# Shaping a nanobody against a helix-turn-helix regulator

The starting design was a 122-residue nanobody set against the helices of a helix-turn-helix transcriptional regulator from Bacillaceae. All structures and outcomes here are computed rather than measured, and real binding may differ.

Target sequence: MVHYEPSSFHLIREIKRMMTEKEYYFLLRRKKKITHIEIAKHIGCSQSLISRYERGNSDMSKIKIEKYRSYIDQK

Starting nanobody: QVQLQESGGGLVQPGGSLTLSCAASGYTKDIDWMGWFRQAPGKENEGVAAIDVELKILTYADSVKGRFTISRDNAKDTVYLRMNSLKPEDTAIYYCASVDDFGVSGGDYTYWGQGTQVTVSS

Modelled complex:
């Protein structure tokens, strides 16, 4: 059963709104202790690409971003 | 269950400073995020600042960046909001809130304090 209060959904939404999707997944990856090596292996890319993507120094293909986010969500 | 108690609100002149405190009690070991939210008359409740308890990652609303600082005393389960260079538009009821499992599980365990009034006026 969902423990529902209107302020609960508002609170979570406001925290997420104070960060970008990239920042959110960077935070979530670290909270779940997923290393660059681990996620690079899953995606099929170098760990330096993951590091540069997270720091905003390089982009990744849409497919790689989807795999990155999906892996973090599932773990 | 978590209880949150805000304190430190009051009346202050423009340009002044104020520090809010939020003490958490109860089952605090599972708190993932703590933060400050505010509601001004006739406006929607908005996020002000939040801190990730484990990683110490801080986030701020654009309107308060450079003026407000969130911090946490791990030993006391207490979060602070140091507010500098206060403006009349910062006038609001400030609420403390916590989240137990932000973005990691399906749980919706959030808690919300009763609020403390901050008034910035001449």
């Amino acid at each position: 059963m969902v423990h529902y209060e209107p302020s609960s959904f508002h609170l979570i939404r406001e925290i997420k709104r104070m960060m970008t999707e990239k920042e959110y997944y960077f935070l979530l990856r670290r909270k779940k202790k997923i290393t660059h090596i681990e996620i690079a292996k899953h995606i099929g890319c170098s760990q330096s690409l993951i590091s540069r993507y997270e720091r905003g120094n390089s982009d990744m293909s849409k497919i790689k971003i989807e795999k990155y986010r999906s892996y973090i969500d599932q773990k | 269950q978590v209880q949150l108690q805000e304190s430190g609100g009051g009346l202050v002149q423009p340009g002044g400073s104020l520090t809010l405190s939020c003490a958490a009690s109860g089952y605090t070991k599972d708190i993932d995020w703590m933060g400050w939210f505010r509601q001004a008359p006739g406006k929607e409740n908005e996020g002000v600042a939040a801190i990730d308890v484990e990683l110490k990652i801080l986030t701020y609303a654009d309107s308060v960046k450079g003026r407000f600082t969130i911090s946490r005393d791990n030993a006391k389960d207490t979060v602070y909001l140091r507010m500098n260079s206060l403006k009349p538009e910062d006038t609001a009821i400030y609420y403390c809130a916590s989240v137990d499992d932000f973005g990691v599980s399906g749980g919706d365990y959030t808690y919300w304090g009763q609020g403390t009034q901050v008034t910035v006026s001449s």

Numbering runs sequentially along each chain, without an antibody scheme. The nanobody used its framework and all three binding loops, CDR1 to CDR3. Its Phe37, Val99 and Trp112 gathered around target Leu11, while its Trp33 and Phe102 together covered target Ile12, Ile15, Met19, Tyr24 and Leu27. Beside this hydrophobic surface, binder Asp32 and Asp52 formed salt bridges with target Lys31.

## 1. Positions 57, 99 and 108

The first candidate swapped isoleucine 57 to aspartate, valine 99 to serine and aspartate 108 to histidine. It was a far poorer predicted binder, with no reliable placement. The isoleucine had covered target Leu27 and the valine Leu11 and Ile12, so polar replacements plausibly weakened two hydrophobic contacts at once.

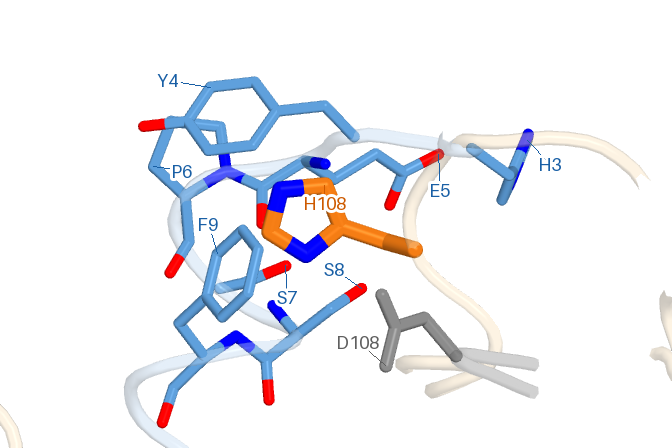
Aspartate 108 (old side chain, gray) to histidine (new, orange), overlaid on the earlier pose, with target His3 through Phe9 in blue. Throughout, dashed lines are the polar contacts of just the one model drawn; the text goes by what most predictions agree on, which may be fewer bonds.

## 2. Positions 50, 55 and 102

Swapping alanine 50 to valine, leucine 55 to histidine and phenylalanine 102 to tryptophan left predicted binding about the same. The histidine hydrogen-bonded to target Arg30 and the tryptophan to Tyr24. However, the larger ring left target Ile12 and Ile15 for Leu27, Leu28 and Lys31, and binder Thr59 lost a hydrogen bond. Gains and losses may have cancelled.

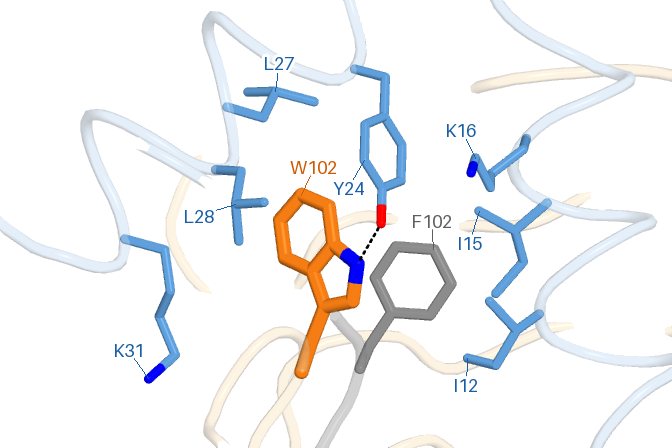
Phenylalanine 102 to tryptophan, with target Ile12, Ile15, Tyr24 and Leu27.

## 3. Positions 52 and 98

Aspartate 52 to serine and serine 98 to histidine gave a poorer predicted binder. Its pose was uncertain. Removing the charge that paired with target Lys31 may have hurt, as may adding bulk where the serine had only grazed target Leu11.

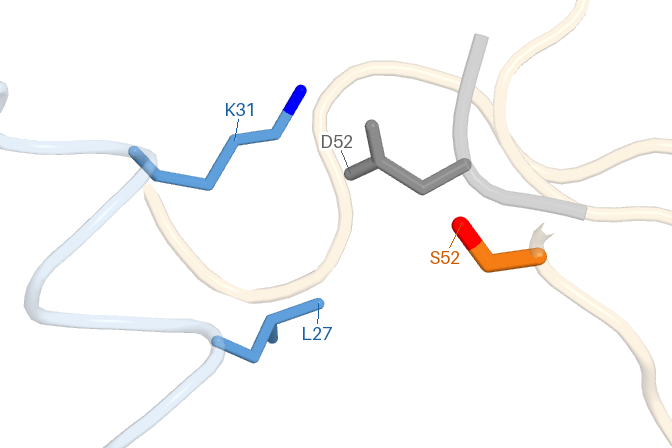
Aspartate 52 to serine, with target Leu27 and Lys31.

## 4. Positions 32 and 98

With aspartate 32 to glutamate and serine 98 to tyrosine, the candidate was a poorer predicted binder and could not be placed reliably. Glutamate retained the charge needed to pair with target Lys31, so suspicion fell on another ring at binder position 98, though that swap was never tested alone.

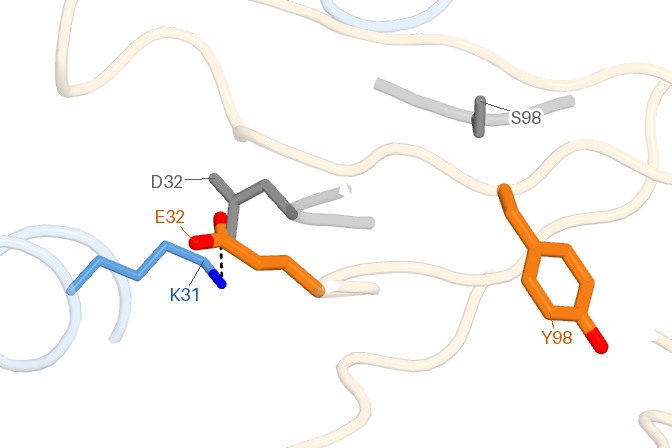
Aspartate 32 to glutamate and serine 98 to tyrosine, with target Lys31.

## 5. Positions 103 and 108

Glycine 103 to arginine and aspartate 108 to glutamate made little difference to predicted binding. The glutamate reached target Ile12, but the arginine only skimmed Lys31, a like-charged partner. The starting design remained the running best.

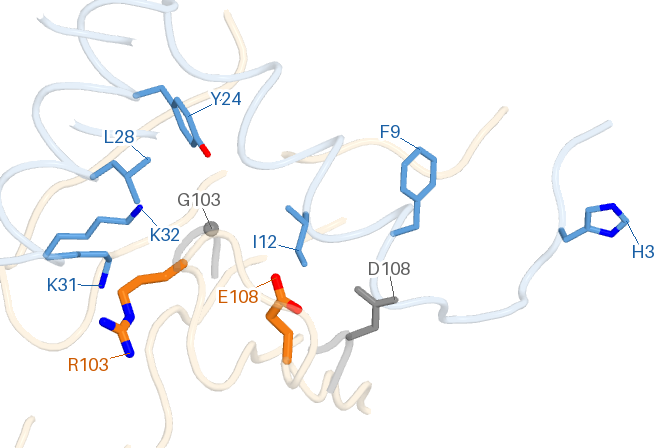
Glycine 103 to arginine and aspartate 108 to glutamate, with target Ile12, Leu28 and Lys31.

## 6. Positions 55, 103 and 105

Leucine 55 to glutamate, glycine 103 to phenylalanine and serine 105 to proline produced a better predicted binder. All three entered the running best.

Where leucine had simply rested against target Arg30, glutamate added a salt bridge and also lay along Phe26 and Leu27. Glycine, lacking a side chain, had hardly reached the target, whereas the new ring covered its Tyr24, Leu27, Leu28 and Lys31. The proline made no lasting contact but may have stiffened CDR3. Any of the three could have contributed.

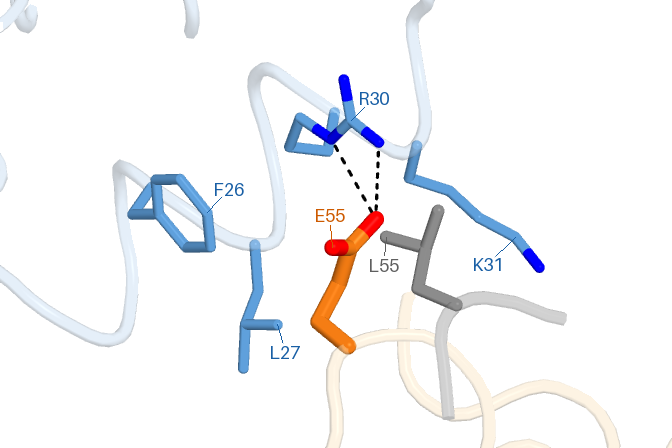
Leucine 55 to glutamate, with target Phe26, Leu27, Arg30 and Lys31.

## 7. Positions 102 and 103

Next came phenylalanine 102 to tyrosine and phenylalanine 103 to arginine, yielding a far poorer predicted binder with no dependable pose. The two rings had spanned the target from Ile12 and Ile15 to Leu27 and Leu28. Burying a hydroxyl and a charge there was probably costly, since both must give up water.

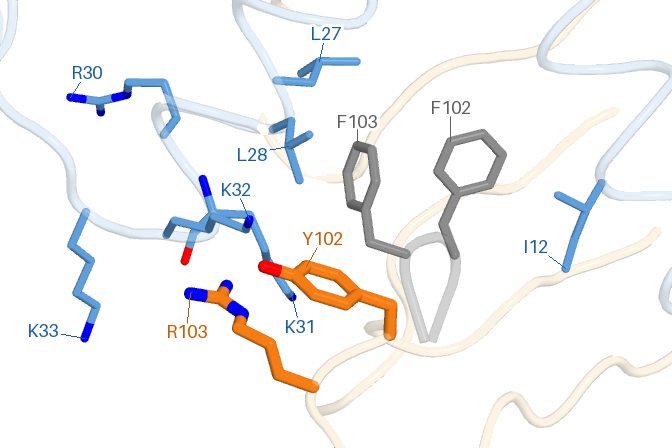
Phenylalanine 102 to tyrosine and phenylalanine 103 to arginine, overlaid on the earlier pose, with target Ile12, Leu27 and Lys31.

## 8. Positions 52, 102 and 103

This candidate combined aspartate 52 to valine, phenylalanine 102 to aspartate and phenylalanine 103 to aspartate. It was a much poorer predicted binder, and its placement was unresolved. Despite nearby target Lys16 and Lys31, short acids likely could not replace the rings' broad nonpolar coverage.

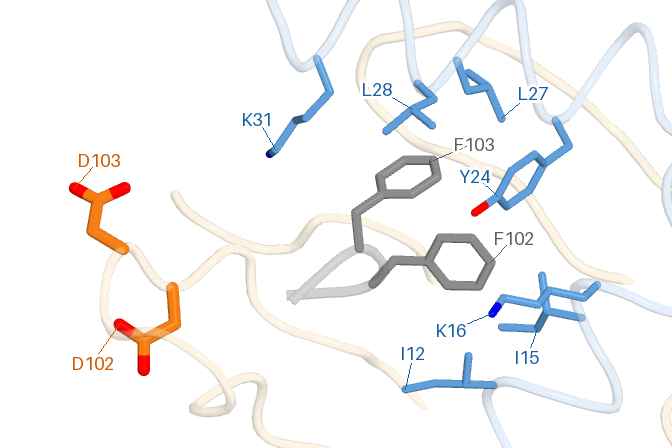
Phenylalanines 102 and 103 to aspartate, with target Ile15, Lys16, Tyr24 and Lys31.

## 9. Positions 55, 103 and 107

Swapping glutamate 55 to lysine, phenylalanine 103 to methionine and glycine 107 to valine made a poorer predicted binder. The charge reversal removed position 55's contacts, including its salt bridge to target Arg30. Binder Glu54 picked up that arginine, but binder Lys56 also came close, possibly repelling it. Methionine preserved much of the ring's coverage, and valine made no stable contact.

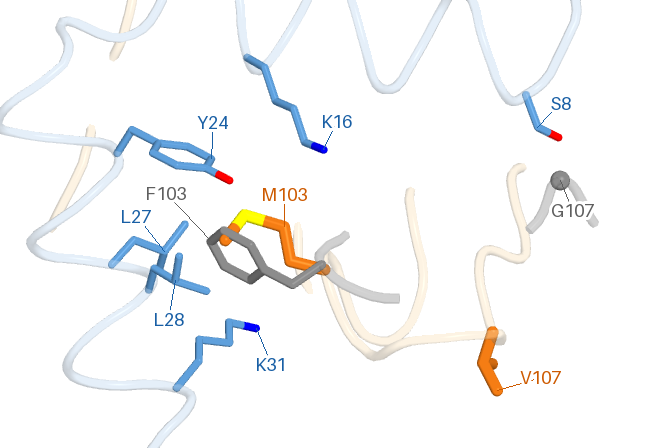
Phenylalanine 103 to methionine and glycine 107 to valine, with target Ser8, Lys16, Tyr24 and Leu28.

## 10. Positions 99 and 108

Valine 99 to leucine and aspartate 108 to alanine gave a better predicted binder, which became the running best. The leucine held target Ile12 but let go of Leu11, while the alanine, like the aspartate, only brushed Ser8.

The benefit may have come from resettling nearby. Binder Asn45 and Pro105 gained hydrogen bonds to target His10 and Ser8, respectively, and binder Ala50 met target Ile15. In exchange, binder Ala97 left target Leu11, and binder Thr110 lost its hydrogen bond to Ser8.

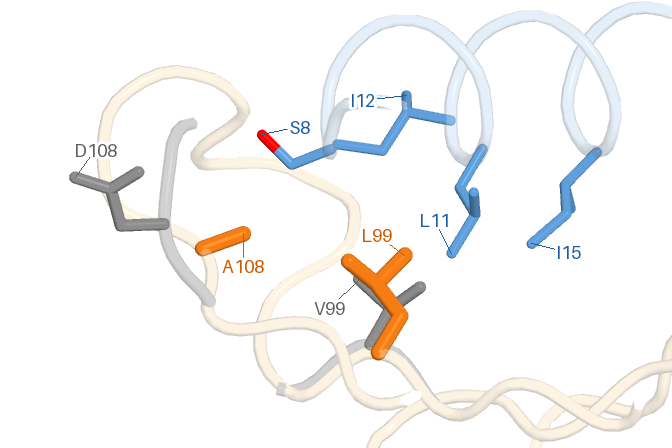
Valine 99 to leucine and aspartate 108 to alanine, with target Ser8, Leu11, Ile12 and Ile15.

## 11. Positions 52, 102 and 103

After aspartate 52 to glutamine, phenylalanine 102 to glycine and phenylalanine 103 to tryptophan, the nanobody was a poorer predicted binder. Glutamine still touched target Leu27, and tryptophan kept most of its predecessor's partners. Glycine surrendered the close fit against target Ile12, Ile15, Lys16, Met19 and Tyr24, the likeliest cause of the decline.

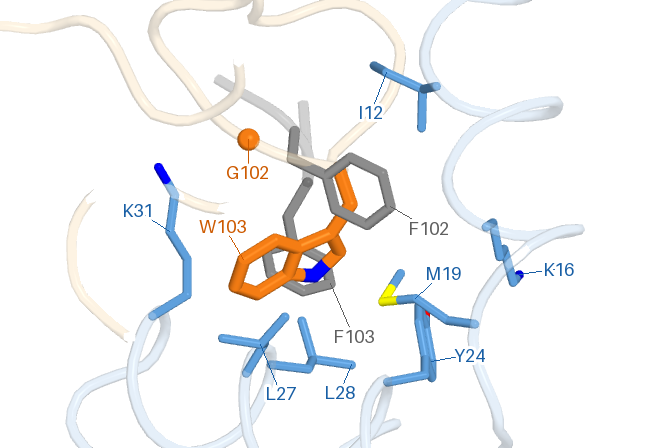
Phenylalanine 102 to glycine and phenylalanine 103 to tryptophan, with target Ile12, Met19, Tyr24 and Leu27.

## 12. Positions 108 and 110

Alanine 108 to asparagine and threonine 110 to arginine resulted in a comparable predicted binder, and neither was kept. The asparagine reached target Ile12, and the arginine formed a salt bridge with target Glu5 and a hydrogen bond to Pro6's backbone. Losing the threonine's contact with target Leu11 and binder Pro105's hydrogen bond may have offset these additions.

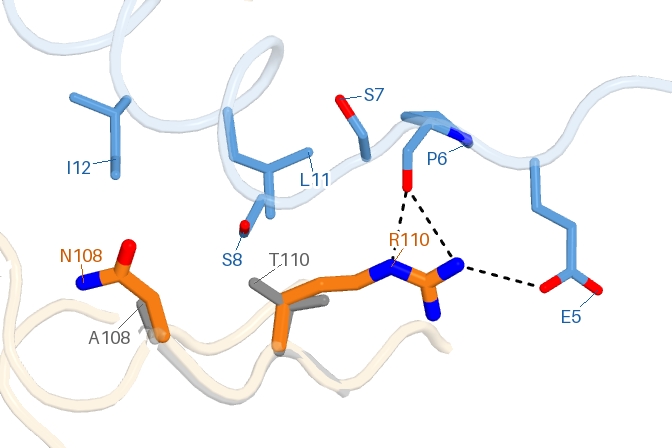
Alanine 108 to asparagine and threonine 110 to arginine, with target Glu5, Pro6, Ser8 and Ile12.

## 13. Positions 59, 98 and 103

Together, threonine 59 to aspartate, serine 98 to alanine and phenylalanine 103 to isoleucine made a far poorer predicted binder. No trustworthy pose emerged. The threonine had leaned on target Met18 and Met19, probably poor neighbours for a charge, and isoleucine may have covered less surface than the ring.

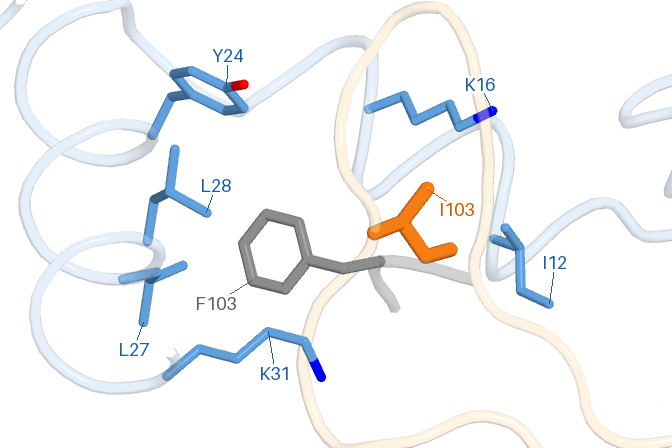
Phenylalanine 103 to isoleucine, with target Tyr24, Leu27, Leu28 and Lys31.

## 14. Positions 32 and 101

The candidate carrying aspartate 32 to glutamine and aspartate 101 to leucine was a much poorer predicted binder, without a reliable placement. The first aspartate had paired with target Lys31, while the second had only grazed Ile12. Removing both negative charges may have left that lysine without a partner.

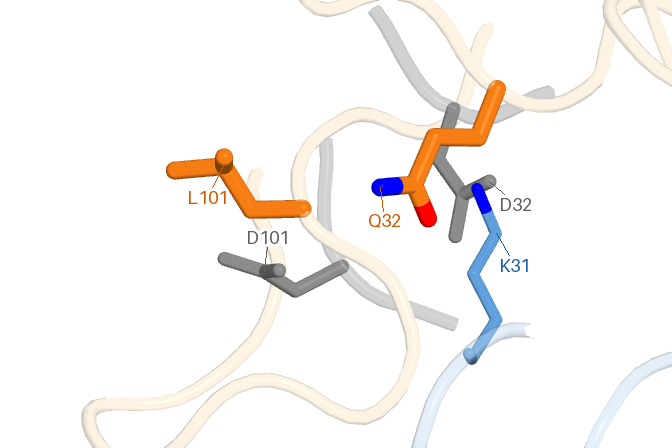
Aspartate 32 to glutamine and aspartate 101 to leucine, with target Lys31.

## 15. Positions 32, 33 and 57

Aspartate 32 to glutamate, tryptophan 33 to phenylalanine and isoleucine 57 to valine left predicted binding roughly level, so the running best stood. These conservative swaps preserved most contacts: glutamate with target Lys31, phenylalanine with Ile15 and Leu27 though not Met19, and valine with Glu23, Phe26 and Leu27. Target Arg30 switched its salt bridge from binder Glu55 to binder Asp52 and Glu54.

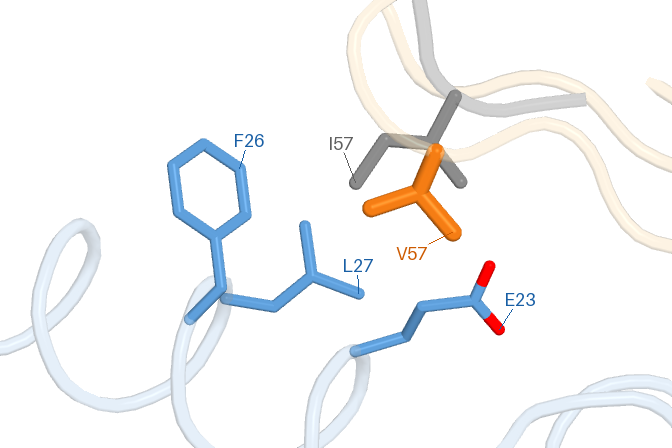
Isoleucine 57 to valine, with target Glu23, Phe26 and Leu27.

## 16. Positions 52 and 57

Pairing aspartate 52 to alanine with isoleucine 57 to valine gave a better predicted binder, and both swaps joined the running best. The contacts did not explain it: valine kept the same target partners, and alanine touched target Leu27 less than aspartate had. Removing a charge from beside that hydrophobic residue may have helped.

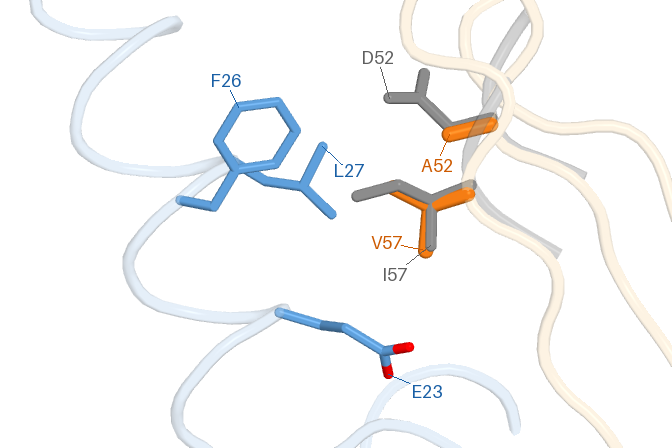
Aspartate 52 to alanine and isoleucine 57 to valine, with target Glu23, Phe26 and Leu27.

## 17. Positions 29 and 33

Lysine 29 to glycine and tryptophan 33 to phenylalanine led to a poorer predicted binder. Position 29 had no consistent contact either way, and the smaller ring still met target Ile15, Met19 and Leu27. The cost may have been indirect: binder Asn45 lost a hydrogen bond to target His10, binder Ala50 left target Ile15, and target Lys31 traded binder Asp101 for Asp32.

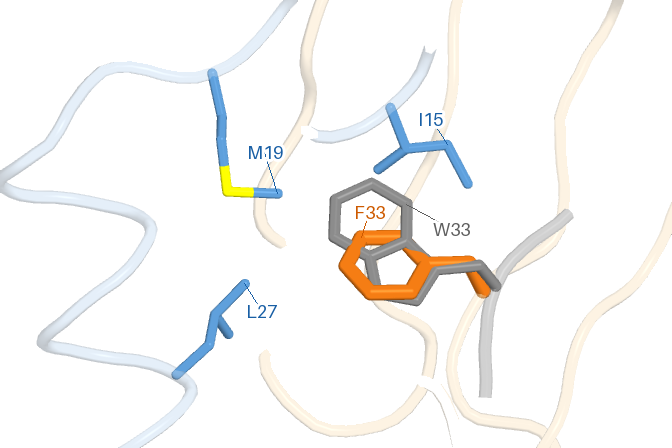
Tryptophan 33 to phenylalanine, with target Ile15, Met19 and Leu27.

## 18. Positions 106 and 107

With glycine 106 to proline and glycine 107 to arginine, predicted binding was essentially unchanged. Neither new residue engaged the target consistently, which probably explains why such different side chains were tolerated. Neither was carried forward.

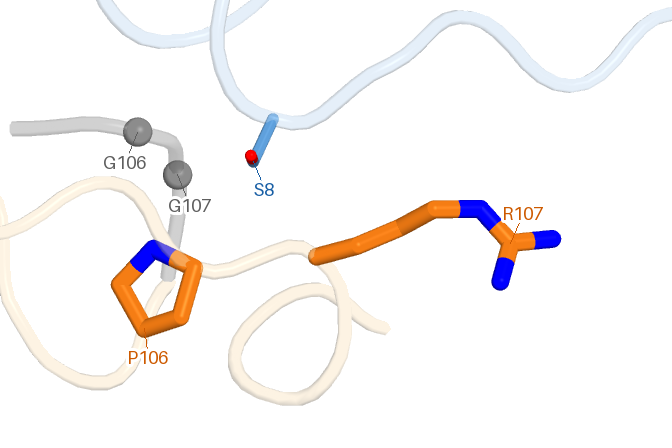
Glycine 106 to proline and glycine 107 to arginine, with target Ser8 and the old binder overlaid on the new pose.

## 19. Positions 102 and 103

Swapping phenylalanine 102 to leucine and phenylalanine 103 to tyrosine produced a poorer predicted binder. The tyrosine kept the old ring's contacts and added hydrogen bonds to the backbone of target Tyr24 and Leu28. But leucine fell short of Tyr24, and binder Ala50 lost target Ile15. The new bonds apparently did not repay the lost coverage or the cost of burying a hydroxyl.

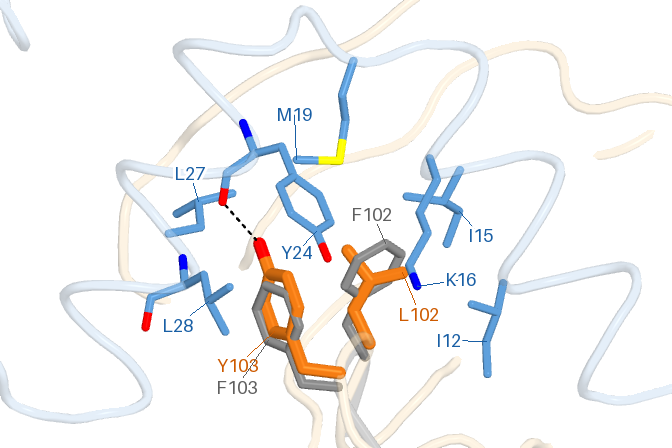
Phenylalanine 102 to leucine and phenylalanine 103 to tyrosine, with target Ile15, Met19, Tyr24 and Leu28.

## The resulting design

Candidate 16 was the overall best, a far better predicted binder than the start, with a confidently modelled interface. It carried the binder's new Ala52, Glu55, Val57, Leu99, Phe103, Pro105 and Ala108.

Final nanobody: QVQLQESGGGLVQPGGSLTLSCAASGYTKDIDWMGWFRQAPGKENEGVAAIAVEEKVLTYADSVKGRFTISRDNAKDTVYLRMNSLKPEDTAIYYCASLDDFFVPGGAYTYWGQGTQVTVSS

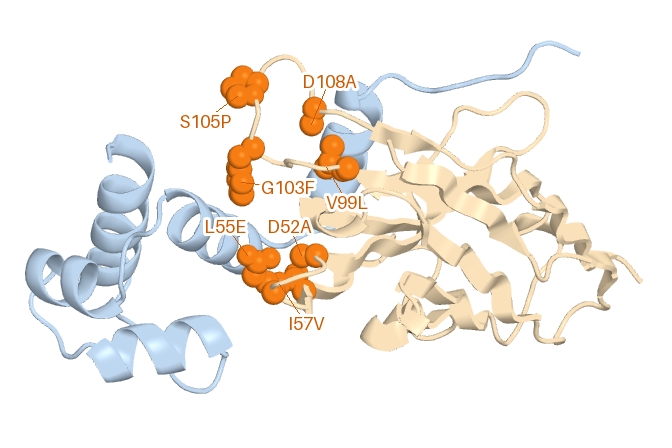
The final complex, with the target pale blue, the binder pale orange and side chains that differ from the start as orange spheres.

## What this target wants

The predictions favor a broad hydrophobic centre. Binder Phe102 covered target Ile12, Ile15, Met19 and Tyr24, binder Phe103 extended that cover to Leu27 and Leu28, and binder Trp33 spanned Ile15 and Leu27. Framework Phe37 and Trp112 held target Leu11. Around these rings, the predictions favor modest, uncharged binder side chains: Ala52 and Val57 near target Leu27, Thr59 on Met18 and Met19, and Leu99 on Ile12.

At the rim, they favor acids facing the target's basic residues, with binder Glu55 meeting Arg30 and binder Asp101 meeting Lys31. Framework Asn45 and Gly47 added hydrogen bonds to target His10 and Glu14.

Because swaps came in groups, individual preferences remain inferences. Still, the predictions argue against shrinking or charging the binder's rings at 102 and 103, reversing the charge at 55, placing aspartate at 57 or 59, adding a ring at 98, or removing the acids at 32 and 101 together.